# Fitting an antibody to a charged face of ribosomal protein L14e

Burying a charged side chain costs it its water, so a binder must offer a hydrogen bond or an opposite charge in return. That was the problem posed by this site on 50S ribosomal protein L14e from Methanobacteriaceae, where acidic and basic residues lay among a few hydrophobic ones.

Target sequence: MPAIEKGRVCVKIAGRETGKKCVIVDVIDENFVEIVGNEVKNKRCNIKHLEPVDKTVEVSDDIEAVKEALANL

Starting antibody Fv: VH: EVQLVESGGGLVQPGGSLRLSCAASGFIFSAANIHWVRQAPGKGLEWVASIDVSSGRTSYADSVKGRFTISADTSKNTAYLQMNSLRAEDTAVYYCARFTLFSPSYWGQGTLVTVSS VL: DIQMTQSPSSLSASVGDRVTITCRASQSISDYLAWYQQKPGKAPKLLIYSATTLDSGVPSRFSGSRSGTDFTLTISSLQPEDFATYYCQQLYNSPWTFGQGTKVEIK

Folding the sequences together gives this model.
């Protein structure tokens, strides 16, 4: 099972965005992370709503670069 | 309860060095971004440096590049700001902070650095 | 670098007045903006994050709004404890720049 950590690619598994890819950009606590994605609007997210994938991208200060890296996967 | 406690400020002459510490508790330090922000007397807030503790990636304001180094020690839950080649314009209160994008930010109470002959 | 242009630099107001403070970003920053209150000798205190979300314990007279790259902090009815300096900060990209501040003074 891939780790929940910065740079982890995840798939949303709840709500309207189910099936959409995102990247963890911050870990807030044991229950919540912050995510960014190209088709994902939720910004702070419960870890239970994410399925981690065995892929990572580099998280930089430039959020658009992170989203571009995600799109190229 | 999130706490950030700065220490190590003081009086130093131009060209000197000083190391600031930021002791952190109440959040997952190893996953955090830690920032230093300074405020010169009577002036506004200026971001100085940040570290992504998980990756060790750092970034710096142009005004301090090459002179200041931010670092973190996860065994002590402490971030550091090593300040070299200090100048009078570096005189400020230095705050340690944890910023996030979509969640509350937290600040320490600050430590004063005075650079004067 | 993203510049945050804050206006006005200072204002004088009376208790009970409606006060608005504006920050304009030099490019799109989405909702990645925070508002802070700072009193002399104290660290900045977070009021609003994500452009519009009040931090816990912040009075409801404070509100934030966004229109494109323009962000507004509003105090609906100014209280004596609200005389302070206010800053915005963008959290979109480094360097994590602040507005220059707005000093709110008693008239």
């Amino acid at each position: 099972m891939p780790a929940i950590e910065k740079g982890r690619v995840c798939v949303k598994i709840a709500g309207r965005e189910t099936g959409k890819k995102c990247v963890i950009v911050d870990v807030i606590d044991e229950n919540f992370v912050e995510i960014v994605g190209n088709e994902v609007k939720n910004k702070r997210c419960n870890i239970k709503h994410l399925e981690p994938v065995d892929k990572t991208v580099e998280v930089s200060d430039d959020i658009e670069a992170v989203k571009e890296a995600l799109a190229n996967l | 309860e999130v706490q950030l406690v700065e220490s190590g400020g003081g009086l130093v002459q131009p060209g000197g060095s000083l190391r600031l510490s930021c002791a952190a508790s109440g959040f997952i330090f190893s996953a955090a971004n830690i920032h230093w922000v300074r405020q010169a007397p009577g002036k506004g807030l200026e971001w100085v440096a940040s570290i992504d503790v998980s990756s060790g990636r750092t970034s710096y304001a142009d005004s301090v590049k090459g002179r200041f180094t931010i670092s973190a020690d996860t065994s002590k839950n402490t971030a550091y700001l090593q300040m070299n080649s200090l100048r009078a314009e570096d005189t400020a209160v230095y705050y340690c902070a944890r910023f996030t994008l979509f969640s509350p930010s937290y600040w320490g109470q600050g430590t004063l650095v005075t650079v004067s002959s | 670098d993203i510049q945050m242009t804050q206006s006005p630099s200072s204002l004088s107001a009376s208790v009970g007045d409606r006060v608005t403070i504006t920050c304009r970003a030099s490019q799109s920053i989405s909702d990645y903006l925070a508002w802070y209150q700072q009193k002399p000798g104290k660290a900045p205190k977070l009021l609003i994050y994500s452009a519009t979300t009040l931090d816990s314990g912040v009075p409801s007279r404070f509100s934030g709004s966004r229109s494109g790259t323009d962000f507004t902090l509003t105090i609906s009815s100014l209280q004596p404890e609200d005389f302070a300096t206010y800053y915005c900060q963008q959290l979109y990209n480094s360097p994590w720049t602040f507005g220059q501040g707005t000093k709110v003074e008693i008239k």

All structures and outcomes here were computed, and none was verified by measurement. H: and L: mark the binder's heavy and light chains, each numbered sequentially, and residues without a prefix belong to the target.

The starting design was the first lead. Its CDR-H3 lay against the strand residues D26, I28 and E34, CDR-H1 and CDR-H2 surrounded K6, and CDR-L3 met the loop carrying D61 and D62.

## 1. H:T100R + L:S30T

Predicted affinity following H:T100R + L:S30T turned out far lower. H:T100 in CDR-H3 had rested against I28, while L:S30 in CDR-L1 had no stable contact. Arginine may have been too long for that space despite the nearby acids, but the mutant could not be placed reliably, and neither edit was tested alone.

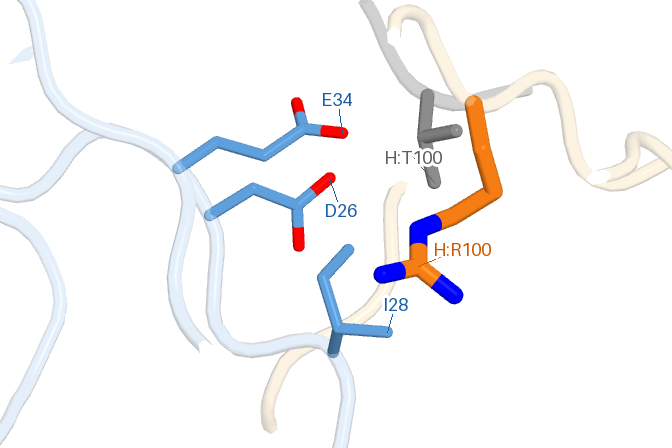
H:T100R is overlaid on the earlier pose near D26, I28 and E34, with the old side chain gray, the new one orange and target residues blue. These views use one predicted model apiece and draw its polar contacts as dashes; the text counts only contacts that most of the models share.

## 2. H:S103N

For this binder, H:S103N was predicted to hinder binding. H:S103 in CDR-H3 had hydrogen-bonded to E34 through both backbone and side chain, and the mutant's position on the target was uncertain. A short hydroxyl probably met the carboxylate at a distance that the longer amide could not match.

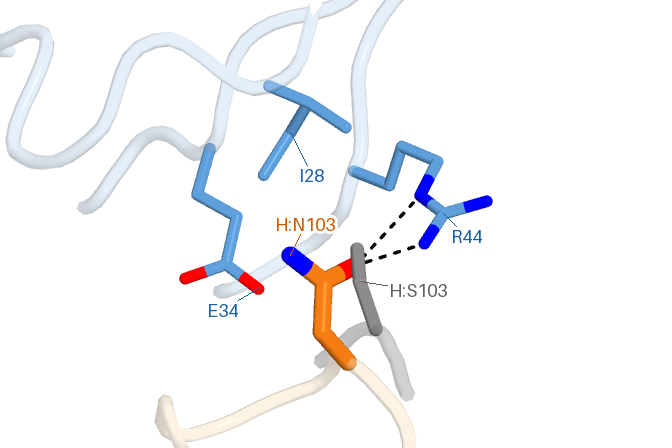
H:S103N is shown with I28, E34 and R44.

## 3. L:N93K + L:S94G

According to the prediction, L:N93K + L:S94G made the binder better at holding the target. In CDR-L3, lysine kept asparagine's packing against D62 and brought a complementary charge. L:S94 had hydrogen-bonded to D61 and leaned on it, whereas glycine bonded to it backbone to backbone, perhaps helped by its flexibility. Either edit could have been responsible, and both entered the current lead.

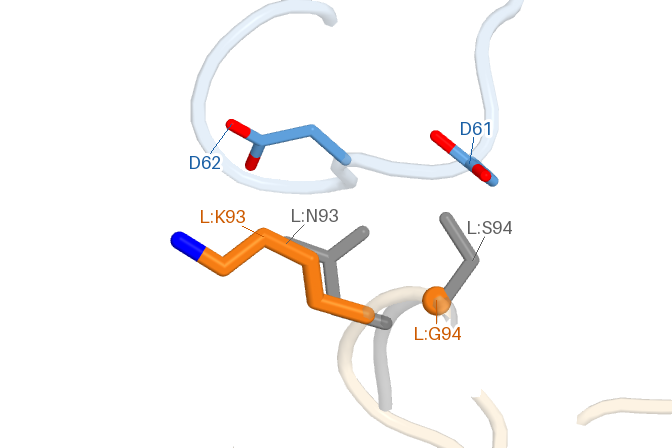
L:N93K + L:S94G is shown with D61 and D62.

## 4. H:F102Q + H:S105H

The computed outcome of H:F102Q + H:S105H was no real change in binding. In CDR-H3, glutamine preserved phenylalanine's backbone hydrogen bond to E34 and its packing on N42 and K43, but no longer packed on E34. H:105 had no lasting contact as either residue, and L:Y32 gained packing on N42. The ring seemed dispensable, but neither edit was kept.

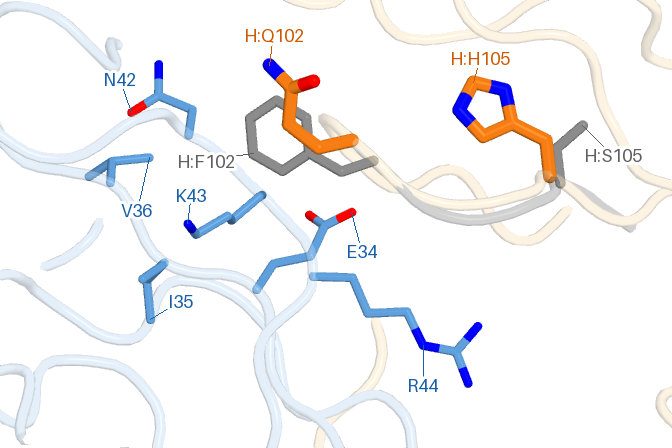
H:F102Q + H:S105H is shown with E34, V36, N42, K43 and R44.

## 5. H:T100L + L:K93S

Modelled affinity following H:T100L + L:K93S turned out lower. In the current lead, H:T100 touched I28 and hydrogen-bonded to E34. Leucine instead pressed against D26 and E34, acids to which it could donate no hydrogen bond. Serine at L:93 only grazed D61 and D62, giving up lysine's packing and charge. Either change may have outweighed a new contact between H:F102 and V36.

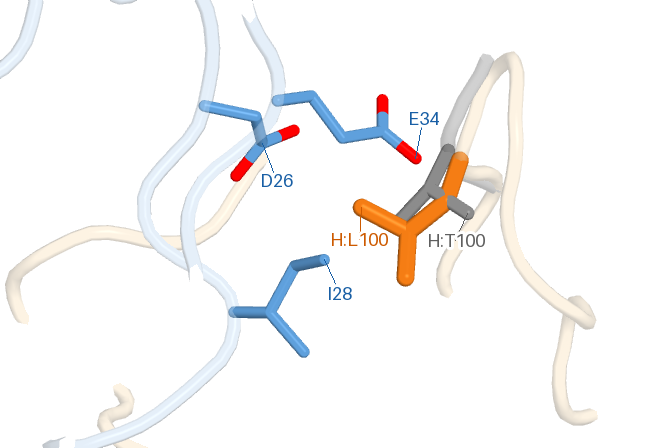
H:T100L is shown with D26, I28 and E34.

## 6. H:D52Y + H:F102Y

H:D52Y + H:F102Y was expected to hinder binding severely, and no dependable complex emerged. H:D52 in CDR-H2 had formed a salt bridge with K6, which a neutral tyrosine could not replace. That loss was a plausible cause, although the hydroxyl added at H:102, beside E34, N42 and K43, may also have interfered.

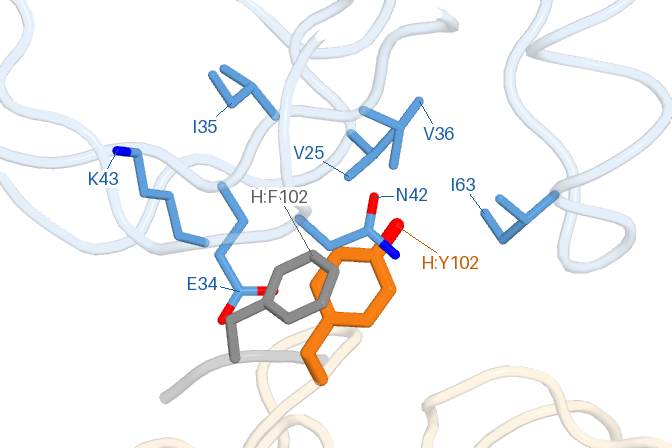
H:F102Y is shown with E34, V36, N42 and K43.

## 7. H:S59V + H:F99S

According to the prediction, H:S59V + H:F99S made the binder far worse at holding the target, with no trustworthy pose. H:S59 in CDR-H2 had only brushed D61, as H:F99 in CDR-H3 had brushed D26, so these contacts explained little. Valine removed a hydroxyl that had bonded to D61 in the starting design, and losing the large ring may have unsettled CDR-H3.

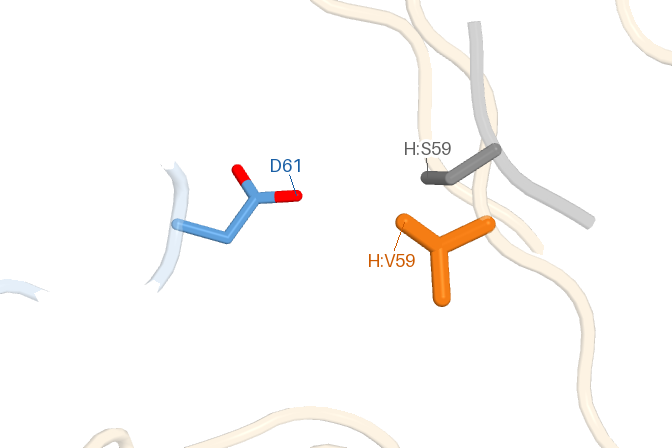
H:S59V is shown with D61.

## 8. H:F102W

The predicted outcome of H:F102W was a loss of binding. Tryptophan kept the backbone bond to E34 and reached V36, but left K43. Elsewhere, H:T100 came off I28 and L:Y32 lost a hydrogen bond to N42. The larger ring apparently gained its hydrophobic contact by disturbing its neighbours.

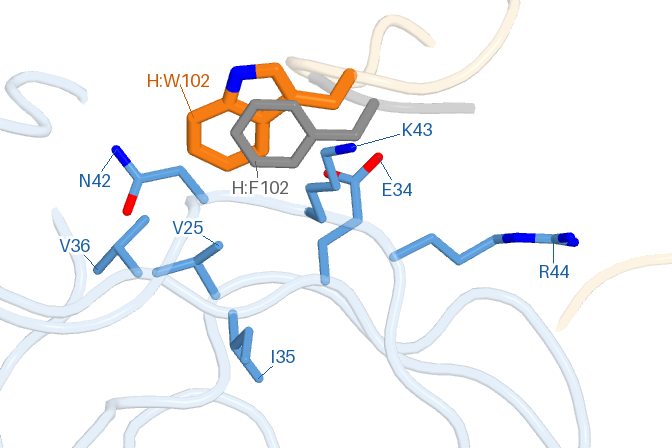
H:F102W is shown with E34, V36, N42, K43 and R44.

## 9. H:F102Q + L:S30D + L:W96D

Computed affinity following H:F102Q + L:S30D + L:W96D turned out higher. Glutamine kept the backbone bond to E34 and added a hydrogen bond to the backbone of K43, something phenylalanine's ring could not offer. L:D30 came within grazing distance of the oppositely charged K67, while L:D96 in CDR-L3 gave up tryptophan's packing on D61.

L:Y92 also gained packing and a backbone-to-backbone bond with I63, although H:D52 lost its packing on K6. All three edits joined the current lead, and their contributions could not be separated.

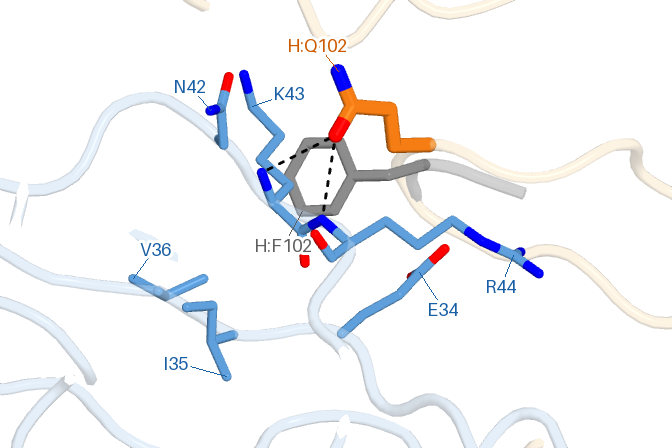
H:F102Q is shown with E34, V36, N42, K43 and R44.

## 10. H:R57W + L:Y92E

For this binder, H:R57W + L:Y92E was predicted to hinder binding greatly. L:Y92 in CDR-L3 had lain against I63 and E64. Glutamate kept the backbone bond to I63 but lost that packing and put negative charge beside D62 and E64. L:D30 gained a salt bridge with K67, yet also approached E64.

In CDR-H2, an arginine that scarcely reached V59 became a tryptophan resting on D61. Repulsion was a likely culprit, though removing a positive charge near this acidic loop may have contributed.

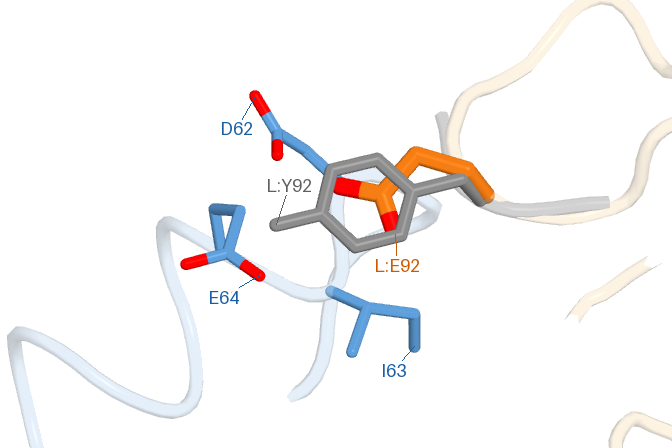
L:Y92E is shown with D62, I63 and E64.

## 11. H:R98K + H:F99M + H:T100N

According to the prediction, H:R98K + H:F99M + H:T100N left the binder far worse at holding the target, and its placement was unresolved. H:R98 in CDR-H3 had made a salt bridge with D26 and a hydrogen bond to the V27 backbone. Lysine kept the charge but lacked the broad guanidinium group that can serve both partners. Replacing H:F99, marginally near D26, and H:T100, against I28, could also have mattered.

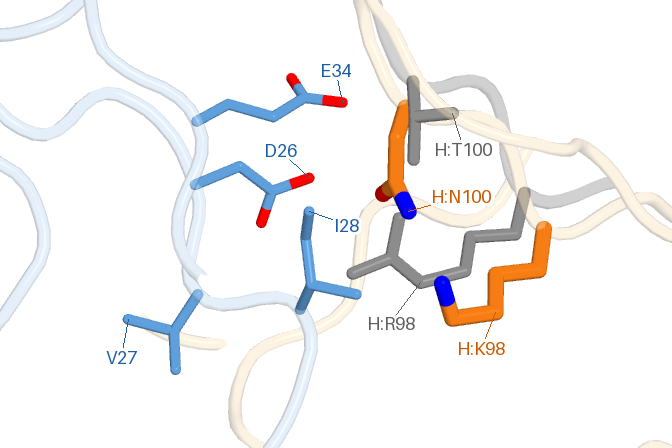
H:T100N and H:R98K are shown with D26, V27, I28 and E34.

## 12. H:S54T

The modelled outcome of H:S54T was no real change in binding. Serine in CDR-H2 had hardly reached K6, and threonine, with its extra methyl group, packed against it. However, H:N33 lost its hydrogen bond to the same lysine. The two effects may have cancelled, and the edit was not kept.

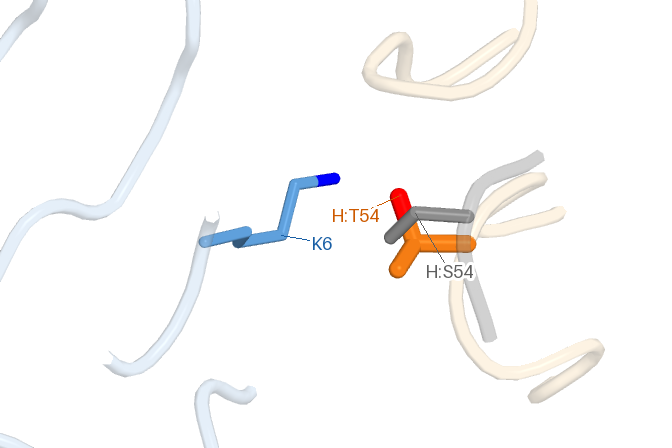
H:S54T is shown with K6.

## 13. H:R98K + L:Y32F

Predicted affinity following H:R98K + L:Y32F turned out far lower, again without a reliable complex. L:Y32 in CDR-L1 had packed on K43 and I63, and phenylalanine removed only its hydroxyl. Because H:R98K recurred from mutant 11, suspicion fell on the arginine's bonds to D26 and V27, though the hydroxyl's role remained untested by itself.

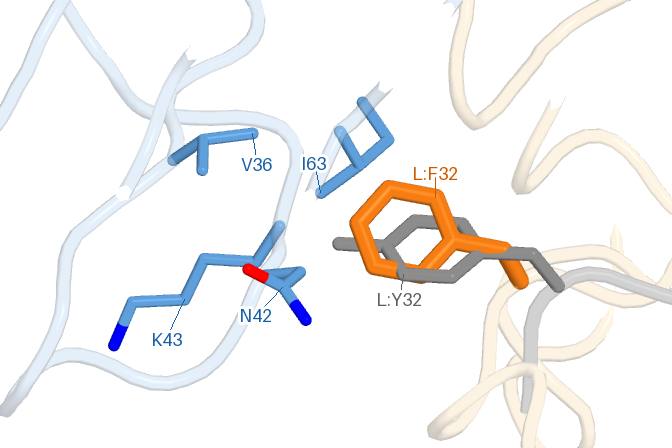
L:Y32F is shown with V36, N42, K43 and I63.

## 14. H:S105H

For this binder, H:S105H was predicted to help binding. Neither residue made steady contact with the target, so the effect was presumably indirect, through the shape of CDR-H3. H:L101 moved from I63 to K43, H:Q102 gained packing on R44, and H:S103 took over I28 from H:T100.

The edit entered the current lead. It had also appeared in mutant 4, with no net effect, a reminder that an edit's value can depend on the surrounding sequence.

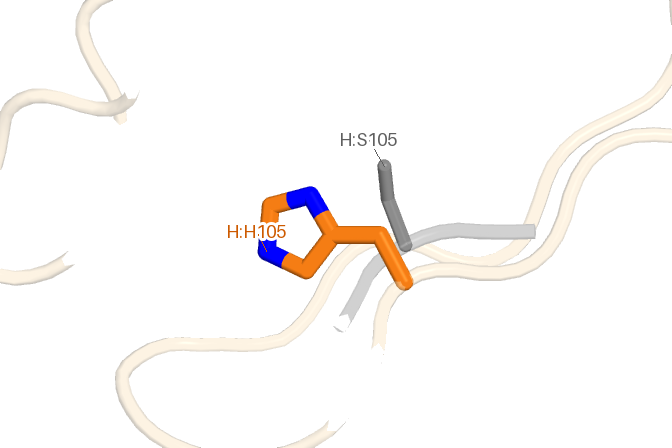
H:S105H is shown, with no target residue close enough to be drawn.

## 15. H:F99L + L:D55N

According to the prediction, H:F99L + L:D55N made the binder better at holding the target. Leucine only skimmed D26, as phenylalanine had, and L:55 in CDR-L2 had no stable contact before or after. H:S59 regained its hydrogen bond to D61, but the edited residues' own contacts did not explain the gain. Both edits were carried into the current lead.

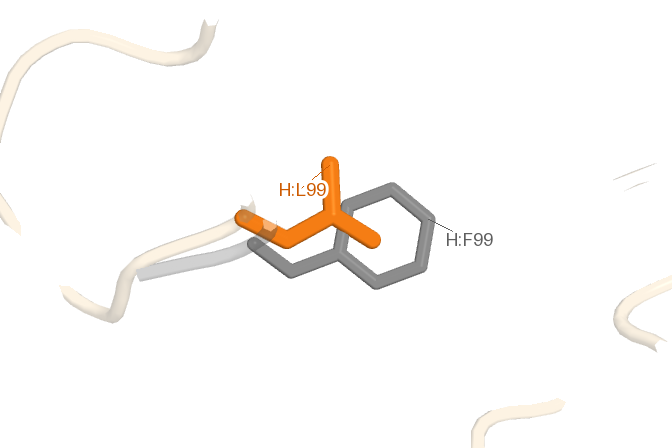
H:F99L is shown, with no target residue near enough to appear.

## 16. H:R98T + L:Y32N

The computed outcome of H:R98T + L:Y32N was a large loss of binding, with no credible placement on the target. Threonine lacked the charge and reach that had linked H:R98 to D26 and V27. Asparagine removed the ring that had covered V36, K43 and I63. Either loss could have been enough.

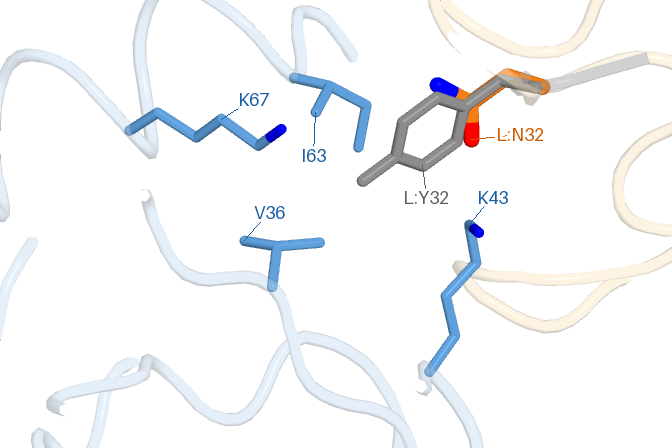
L:Y32N is overlaid on the earlier pose beside V36, K43, I63 and K67.

## What the predictions favored

Mutant 15 was the best overall, with a confidently modelled interface and far better predicted binding than the start. It carried H:F99L + H:F102Q + H:S105H + L:S30D + L:D55N + L:N93K + L:S94G + L:W96D.

Final design: VH: EVQLVESGGGLVQPGGSLRLSCAASGFIFSAANIHWVRQAPGKGLEWVASIDVSSGRTSYADSVKGRFTISADTSKNTAYLQMNSLRAEDTAVYYCARLTLQSPHYWGQGTLVTVSS VL: DIQMTQSPSSLSASVGDRVTITCRASQSIDDYLAWYQQKPGKAPKLLIYSATTLNSGVPSRFSGSRSGTDFTLTISSLQPEDFATYYCQQLYKGPDTFGQGTKVEIK

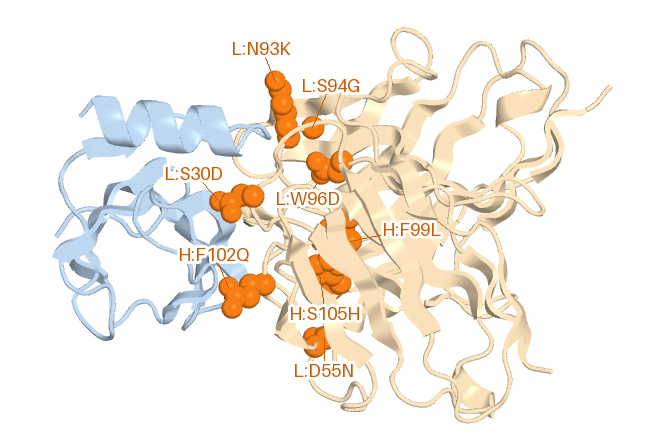
The whole final complex is shown with the target pale blue, the binder pale orange and side chains that differ from the start as orange spheres.

The predictions favored matching each patch of charge locally. In the final model, H:R98 paired with D26, H:D52 with K6 and L:K93 with D62. L:D30 bridged to K41 and K67, and L:D31 to K41 and K43, although framework residue L:R66 remained close to the like-charged K41.

Hydrogen bonds appeared to set the fit. The backbone of H:101 to H:103 held E34, supported by a small hydroxyl at H:103, while glutamine at H:102 reached the backbone of K43 and R44. H:S59 and the backbone of L:G94 held D61. Aromatic rings suited the region around I63, covered by L:Y32 and L:Y92.

The changes to avoid were tryptophan at H:102 and asparagine at H:103. On the weaker evidence of combined edits, the predictions also favored keeping arginine at H:98, threonine at H:100 and aspartate at H:52, and keeping negative charge away from D62 and E64.